Substitutions in a minibinder against a GatB/YqeY domain protein

The target is a GatB/YqeY domain-containing protein from the Microgenomates group: MLSADRIKAEMVAAMKSGDALKVSVLRMLISALGYKQIDVQRDLTDEDVTVVVQNEAKKRREAIESFAKAGRTESVAKEKRELEILQAYLPK

The starting design is an 89-residue minibinder: MDDEEKEELIWLLERIDEVLEPFEDRFEKGGFDADDDEVREYINLADGFIDLILTPPNEEELAERMKMLLEELEEFLEELEEEEEEEDR

Predicted structure:
Amino acid sequence: MLSADRIKAEMVAAMKSGDALKVSVLRMLISALGYKQIDVQRDLTDEDVTVVVQNEAKKRREAIESFAKAGRTESVAKEKRELEILQAYLPK
Amino acid sequence: MDDEEKEELIWLLERIDEVLEPFEDRFEKGGFDADDDEVREYINLADGFIDLILTPPNEEELAERMKMLLEELEEFLEELEEEEEEEDR
């Protein structure tokens, strides 16, 4: 199963379940994939998707550190939830 | 592809992203039921966007398809805004 097909199916499922945070995260991931596709001008491979997801996860980890230093506990919790969503698409 | 073509595609991606954000705000407010025809239409449009990104046509066709998708999304958003005004009355 291609990672792109999984992202598509899970976005649809999140919409049906009303998981607005997951919908938002997956839309941002699709947009990031769009930038990658425009840059390379070819169909994205599973490896391309993994790299994009890794980069998005890195951004969340950096945000967590920044918000934690600022004492922004609700923001830390949101970023951790987003990170967890992204990690589901990464190989172990 | 030259820089001007890349800039057009990026602009279209950004415009589509901007139009998609209001739909997500409506989901966040709980305005759409999963069985709602409007939610199903949004899912179909988002599905088309995902396919364009992950299985793109050639460069010229990609820009045309993104323009068509943007127009459909803008029209659909206008329909939702009209329905909100009726519900507020």
């Amino acid at each position: 199963m291609l990672s792109a097909d999984r992202i598509k199916a899970e976005m649809v499922a999140a919409m049906k379940s009303g998981d607005a945070l997951k919908v938002s995260v997956l839309r941002m991931l699709i947009s990031a994939l769009g930038y990658k596709q425009i840059d390379v001008q070819r169909d994205l491979t599973d490896e391309d998707v993994t790299v994009v997801v890794q980069n998005e996860a890195k951004k969340r980890r950096e945000a967590i550190e920044s918000f934690a230093k600022a004492g922004r506990t609700e923001s830390v919790a949101k970023e951790k939830r987003e990170l967890e969503i992204l990690q589901a698409y990464l190989p172990k | 592809m030259d820089d001007e073509e890349k800039e057009e595609l990026i602009w279209l991606l950004e415009r589509i992203d901007e139009v998609l954000e209001p739909f997500e705000d409506r989901f966040e407010k709980g305005g759409f039921d999963a069985d709602d025809d409007e939610v199903r239409e949004y899912i179909n449009l988002a599905d088309g966007f995902i396919d364009l990104i992950l299985t793109p046509p050639n460069e010229e066709e990609l820009a045309e398809r993104m323009k068509m998708l943007l127009e459909e999304l803008e029209e659909f958003l206008e329909e939702l805004e009209e329905e909100e005004e009726e519900e507020d009355r």

The site is mostly helical. The binder's first helix runs along target Arg27, Ser31, Gly34, Tyr35 and Ile38. Its second helix covers target Val12, Met15, Ile30 and Leu33 and places acidic side chains beside target Lys8. The loop after that helix reaches target Ala4, Gln37 and Asp43.

All structures and binding outcomes here come from a model, not from measurement. Substitutions are always in the binder, and each mutant is built from and compared with the best design so far, called the incumbent.

The first mutant, E24V with P56E, comes out behind in the prediction. In the starting binder, Glu24 on the first helix touches target Ser24 and forms a salt bridge with target Arg27, while Pro56 in the loop rests against target Gln37 and Asp43. The mutant cannot be placed reliably on the target. A glutamate near target Asp43 might be repelled, but neither substitution can be singled out.

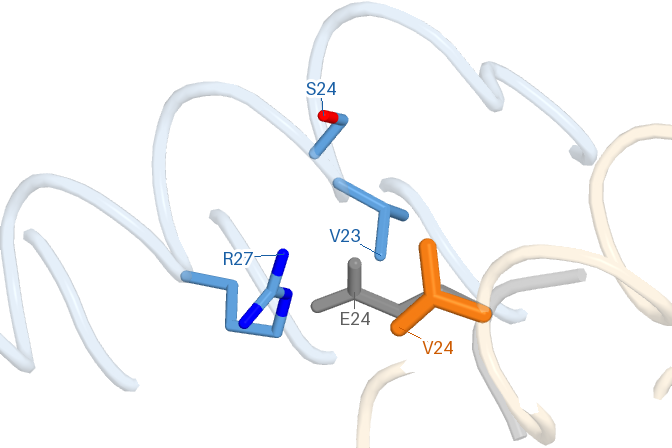
E24V is shown with the old side chain in gray, the new one in orange, and target Val23, Ser24 and Arg27 in blue. Only one of the repeated predictions is pictured each time, with dashes for its possible hydrogen bonds; the text counts only contacts that most of the models share.

E24L with F49W is predicted to be neutral, so the starting design stays. Binder Leu24 still touches target Ser24 and Arg27 but cannot form the salt bridge. On the binder's second helix, Trp49 meets target Ile30 as phenylalanine did. The charge at position 24 seems dispensable, unless the tryptophan offsets its loss.

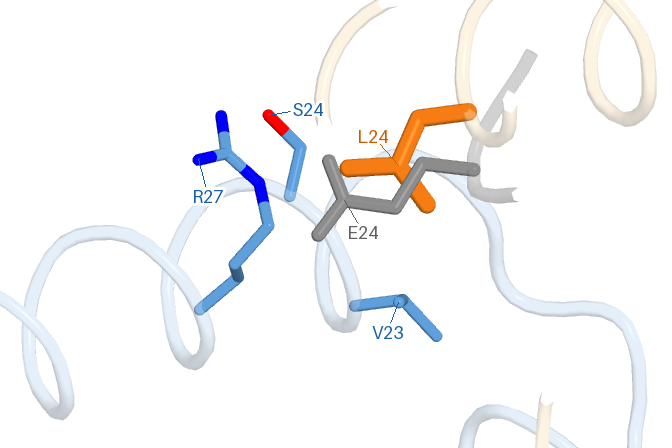
E24L is shown beside target Val23, Ser24 and Arg27.

I43L, on the second helix, makes no appreciable difference to the prediction and is not kept. Leucine lies against target Val12 and Met15 just as isoleucine does, suggesting that this hydrophobic patch accepts either branching pattern at the same size.

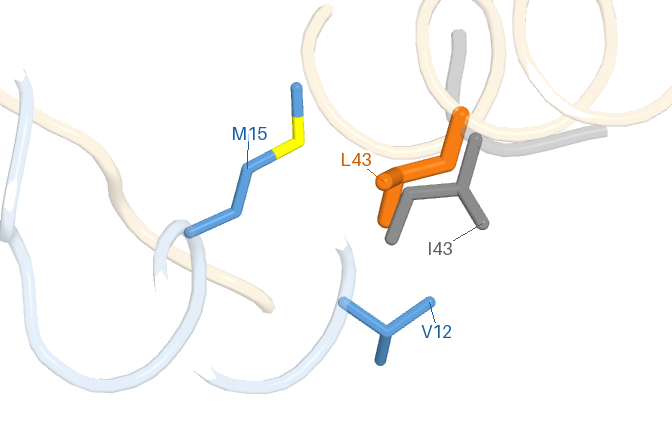
I43L appears with target Val12 and Met15.

L13K with E21K, both on the first helix, is computed to be favorable. Binder Lys13 keeps leucine's contacts with target Gly34, Tyr35 and Ile38 and adds hydrogen bonds to the side chain and backbone of target Ser31. Lysine can do both jobs because its amine sits at the end of a hydrocarbon chain. Binder Lys21 only grazes target Arg27, and the glutamate it replaces had no steady contact, so position 13 is the likelier contributor, though it is not isolated. Elsewhere, binder Lys6 gains a salt bridge to target Asp39, and the second helix loses some packing. Both substitutions enter the incumbent.

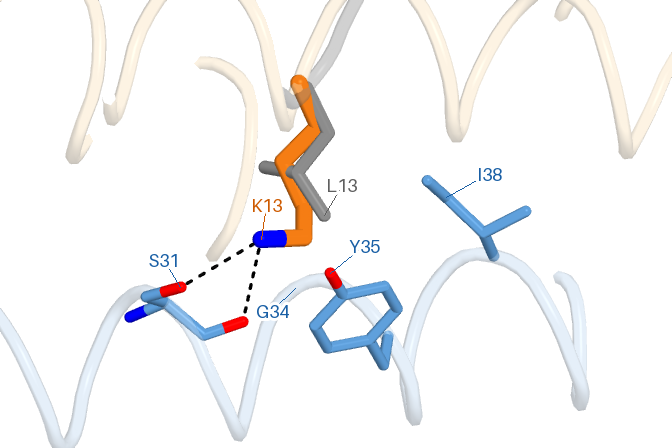
L13K is shown among target Ser31, Gly34, Tyr35 and Ile38.

The mutant carrying L20M and D47S comes out ahead in the prediction and becomes the incumbent. On the binder's first helix, Met20 leans on target Arg27 as leucine did. On the second, Ser47 gives up aspartate's salt bridge to target Lys8 and only brushes that residue and target Val12. The contacts do not explain the gain, although binder Asp51 also pairs with target Lys8 and may make the lost bridge redundant.

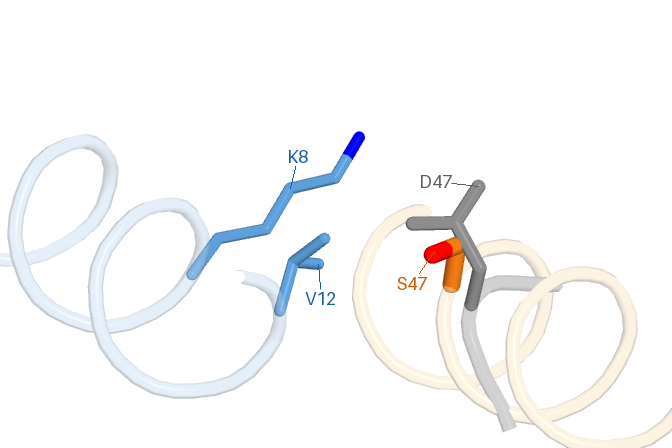
D47S is shown near target Lys8 and Val12.

D51Q with E59L is predicted to be deleterious. On the second helix, binder Asp51 lies against target Lys8 and pairs with its charge, whereas Gln51 offers only a hydrogen bond. Binder position 59, on the third helix, hardly reaches target Gln41 in either form. Losing the remaining salt bridge to target Lys8 is the more plausible cost.

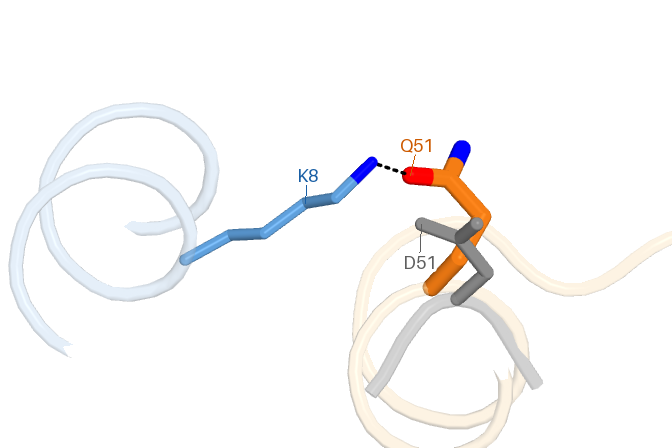
D51Q appears with target Lys8.

Combining E24D with I43G is computed to be unfavorable. Binder Asp24 preserves both the packing and the salt bridge with target Arg27. Binder Gly43, however, scarcely reaches target Met15, where isoleucine covered target Met15 and Lys16, and binder Ala46 loses that methionine too. Glycine removes hydrophobic surface and tends to destabilize helices, which makes it the stronger suspect.

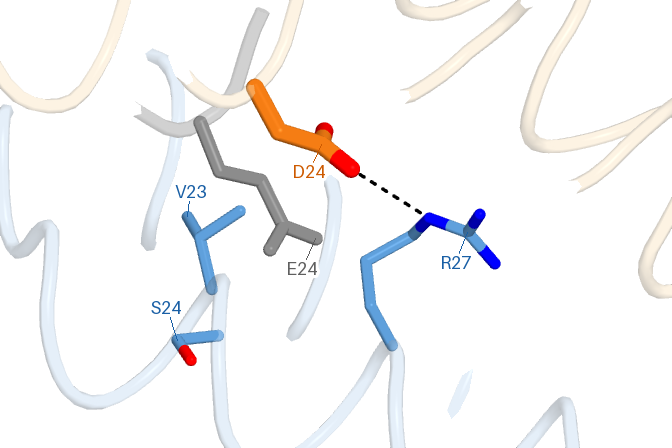
E24D is shown beside target Val23, Ser24 and Arg27.

K13R alone comes out far behind in the prediction. The incumbent's Lys13 hydrogen-bonds to target Ser31 while lying across target Gly34, Tyr35 and Ile38, but with arginine no dependable arrangement of the complex emerges. Positive charge is therefore not enough. The broad guanidinium group probably cannot fit a space that accommodates leucine or lysine.

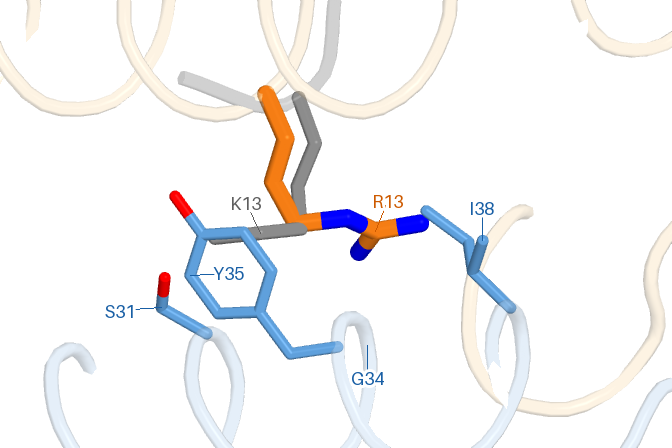
K13R is shown among target Ser31, Gly34, Tyr35 and Ile38.

L54Y, in the loop after the second helix, is predicted to be beneficial. Binder Leu54 touches only target Ala4 in the incumbent. Tyrosine keeps that contact and extends to target Ser3, Leu33, Leu44 and Val49. It also hydrogen-bonds to the backbone of target Leu2, while its own backbone bonds to that of target Leu44. A large ring with a polar tip appears to fill space that leucine leaves empty, and this lone substitution is carried forward.

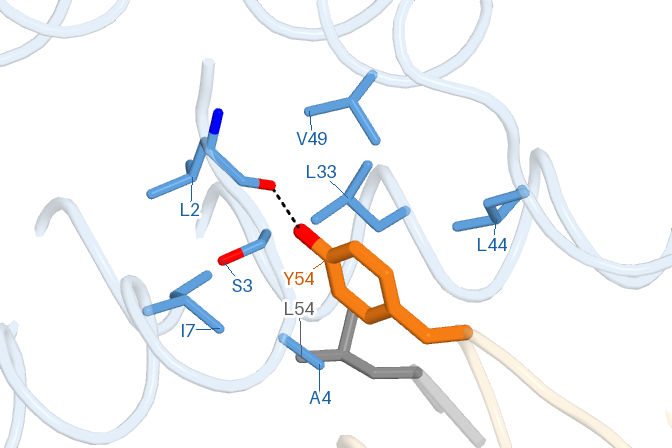
L54Y appears with target Leu2, Ser3, Ala4, Ile7, Leu33, Leu44 and Val49.

With E24L and F27L, both on the first helix, the prediction is essentially unchanged, and neither is kept. Binder Leu24 trades the salt bridge for nonpolar contact with target Val23 while still touching target Arg27. Binder Leu27 largely withdraws from target Met15, which the phenylalanine covered. Binder Phe32 now meets target Met15 and Val23, which may compensate.

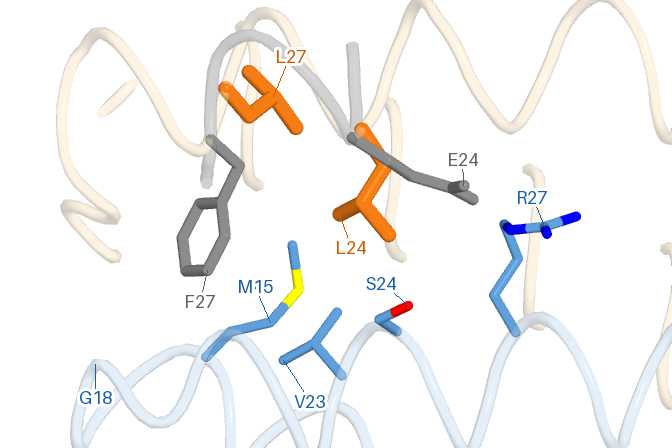
E24L and F27L are shown with target Met15, Gly18, Val23, Ser24 and Arg27.

I43L with I50V, both on the second helix, is computed to be neutral, leaving the incumbent in place. Binder Leu43 adds target Met11 to the existing contacts with target Val12 and Met15. Binder Val50 reaches target Ala4, Ile7, Lys8 and Ile30 just as isoleucine does, so the extra carbon seems unnecessary.

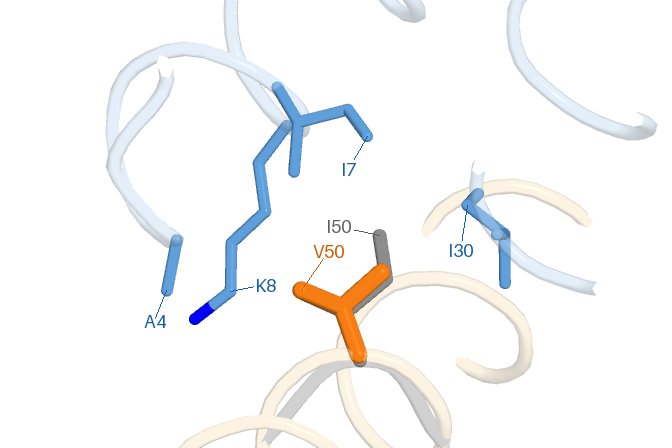
I50V is shown among target Ala4, Ile7, Lys8 and Ile30.

The pair D17Y and I43Y is predicted to be strongly deleterious. On the first helix, binder Tyr17 touches target Ser31 without aspartate's hydrogen bond, and neighboring binder Lys13 loses its bond to that serine's backbone. Binder Tyr43 keeps target Val12 but leaves target Met15 for Lys8. Either bulky ring could disturb the fit, and their effects cannot be separated.

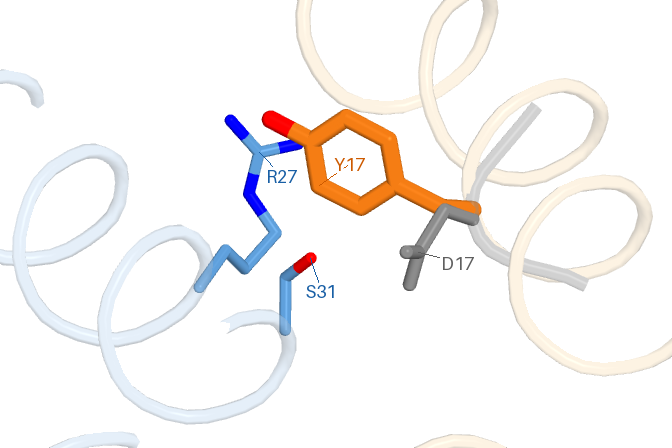
D17Y appears with target Arg27 and Ser31.

A34I with P56K falls behind the incumbent in the prediction. In the loop between the binder's first two helices, Ala34 rests on target Lys16, whereas Ile34 only skims target Val12. Binder Lys56 keeps proline's contacts with target Gln37 and Arg42, adds target Gln41, and meets target Asp43 through a backbone hydrogen bond. Even so, the loop may miss proline's rigidity, or the cost may lie in the contact lost at position 34.

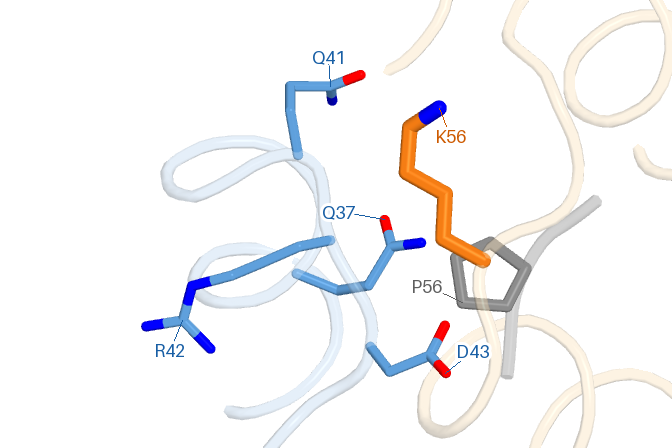
P56K is shown beside target Gln37, Gln41, Arg42 and Asp43.

For A34K with L62M, the predicted effect is neutral, and the incumbent stays. Binder Lys34 contacts target Lys16 as alanine does, and binder position 62, on the third helix, remains at the fringe of target Gln37. The largely unchanged contacts fit the outcome.

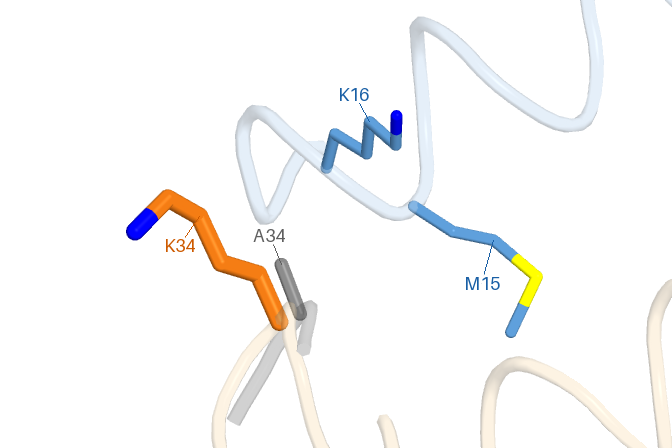
A34K appears with target Met15 and Lys16.

I10Q, on the first helix, is computed to be unfavorable. Both side chains contact target Ile38, so the difference probably lies in the quality of that contact: a polar amide is a poorer partner for a hydrocarbon side chain than isoleucine is.

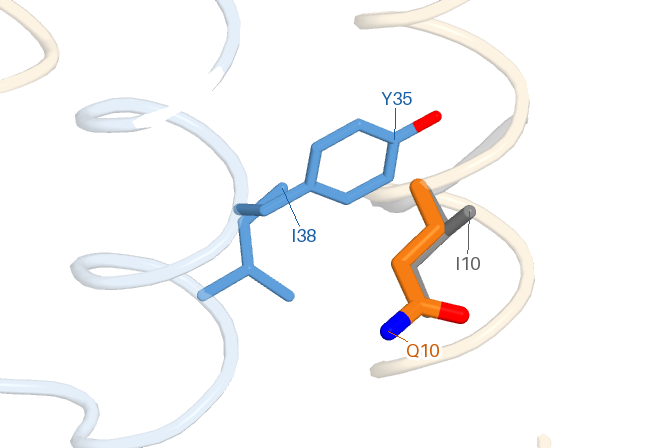
I10Q is shown near target Tyr35 and Ile38.

D17Y with Y54I comes out far behind in the prediction. The mutant has no trustworthy placement, so its contacts cannot be read. It removes both the aspartate that bonds to target Ser31 and the tyrosine that reaches target Leu2, Leu33 and Val49. Both mutants containing D17Y fare very poorly, which casts suspicion on that substitution without isolating it.

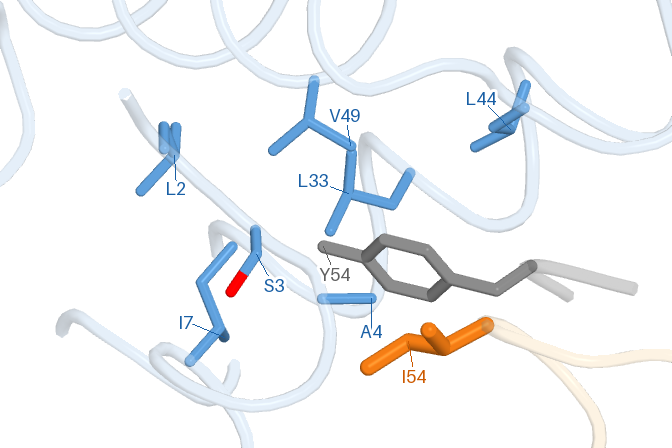
Y54I appears with target Leu2, Ser3, Ala4, Ile7, Leu33, Leu44 and Val49.

F49L with I50V is predicted to be beneficial, and both are kept. Binder Leu49 touches target Ile30 as phenylalanine did, and binder Val50 retains target Ala4, Ile7, Lys8 and Ile30. These unchanged partners do not explain the improvement. Since I50V was neutral alongside I43L, the gain may come from F49L or from the two smaller side chains settling together.

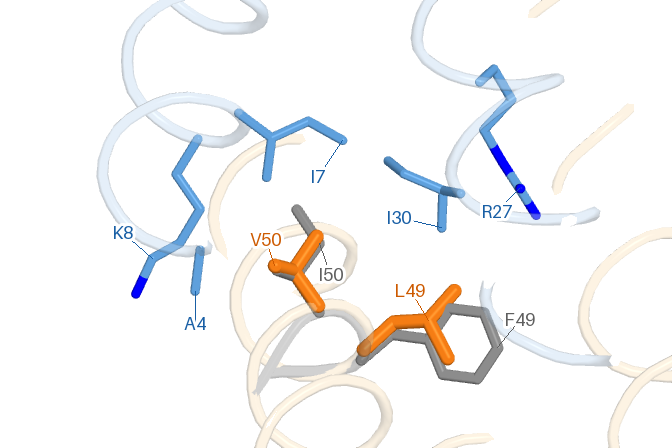
I50V and F49L are shown with target Ala4, Ile7, Lys8, Arg27 and Ile30.

This last incumbent is the best design overall. It carries L13K, L20M, E21K, D47S, F49L, I50V and L54Y, and it comes out far ahead of the start in the prediction, with a confidently modelled interface.

Its sequence is: MDDEEKEELIWLKERIDEVMKPFEDRFEKGGFDADDDEVREYINLASGLVDLIYTPPNEEELAERMKMLLEELEEFLEELEEEEEEEDR

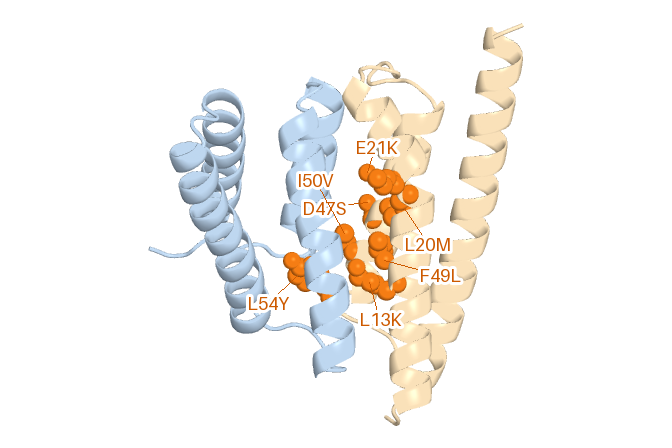
The final complex is shown with the target in pale blue, the binder in pale orange, and the side chains that differ from the start as orange spheres.

Along the binder's first helix, the predictions favor a hydrophobic residue at position 10 against target Ile38, lysine at 13 reaching across target Gly34 to Ser31, and aspartate at 17 beside target Ser31 and Arg27. Binder position 24 is more forgiving and appears to accept leucine in place of glutamate.

Along the second helix, they favor moderate aliphatic side chains: isoleucine or leucine at 43 against target Val12 and Met15, and leucine at 49 together with valine at 50 around target Ile30. Target Lys8 seems to need an acidic partner, which binder Asp51 supplies even with serine at 47. In the following loop, they favor tyrosine at 54, which joins hydrophobic packing to a hydrogen bond with the target's backbone, and retaining proline at 56.

The clearest things to avoid, according to the predictions, are arginine at binder position 13 and glutamine at 10, each tested alone. Evidence from paired substitutions also argues, less directly, against tyrosine at 17, glycine or tyrosine at 43, removing the charge at 51, and placing a charged residue at 56.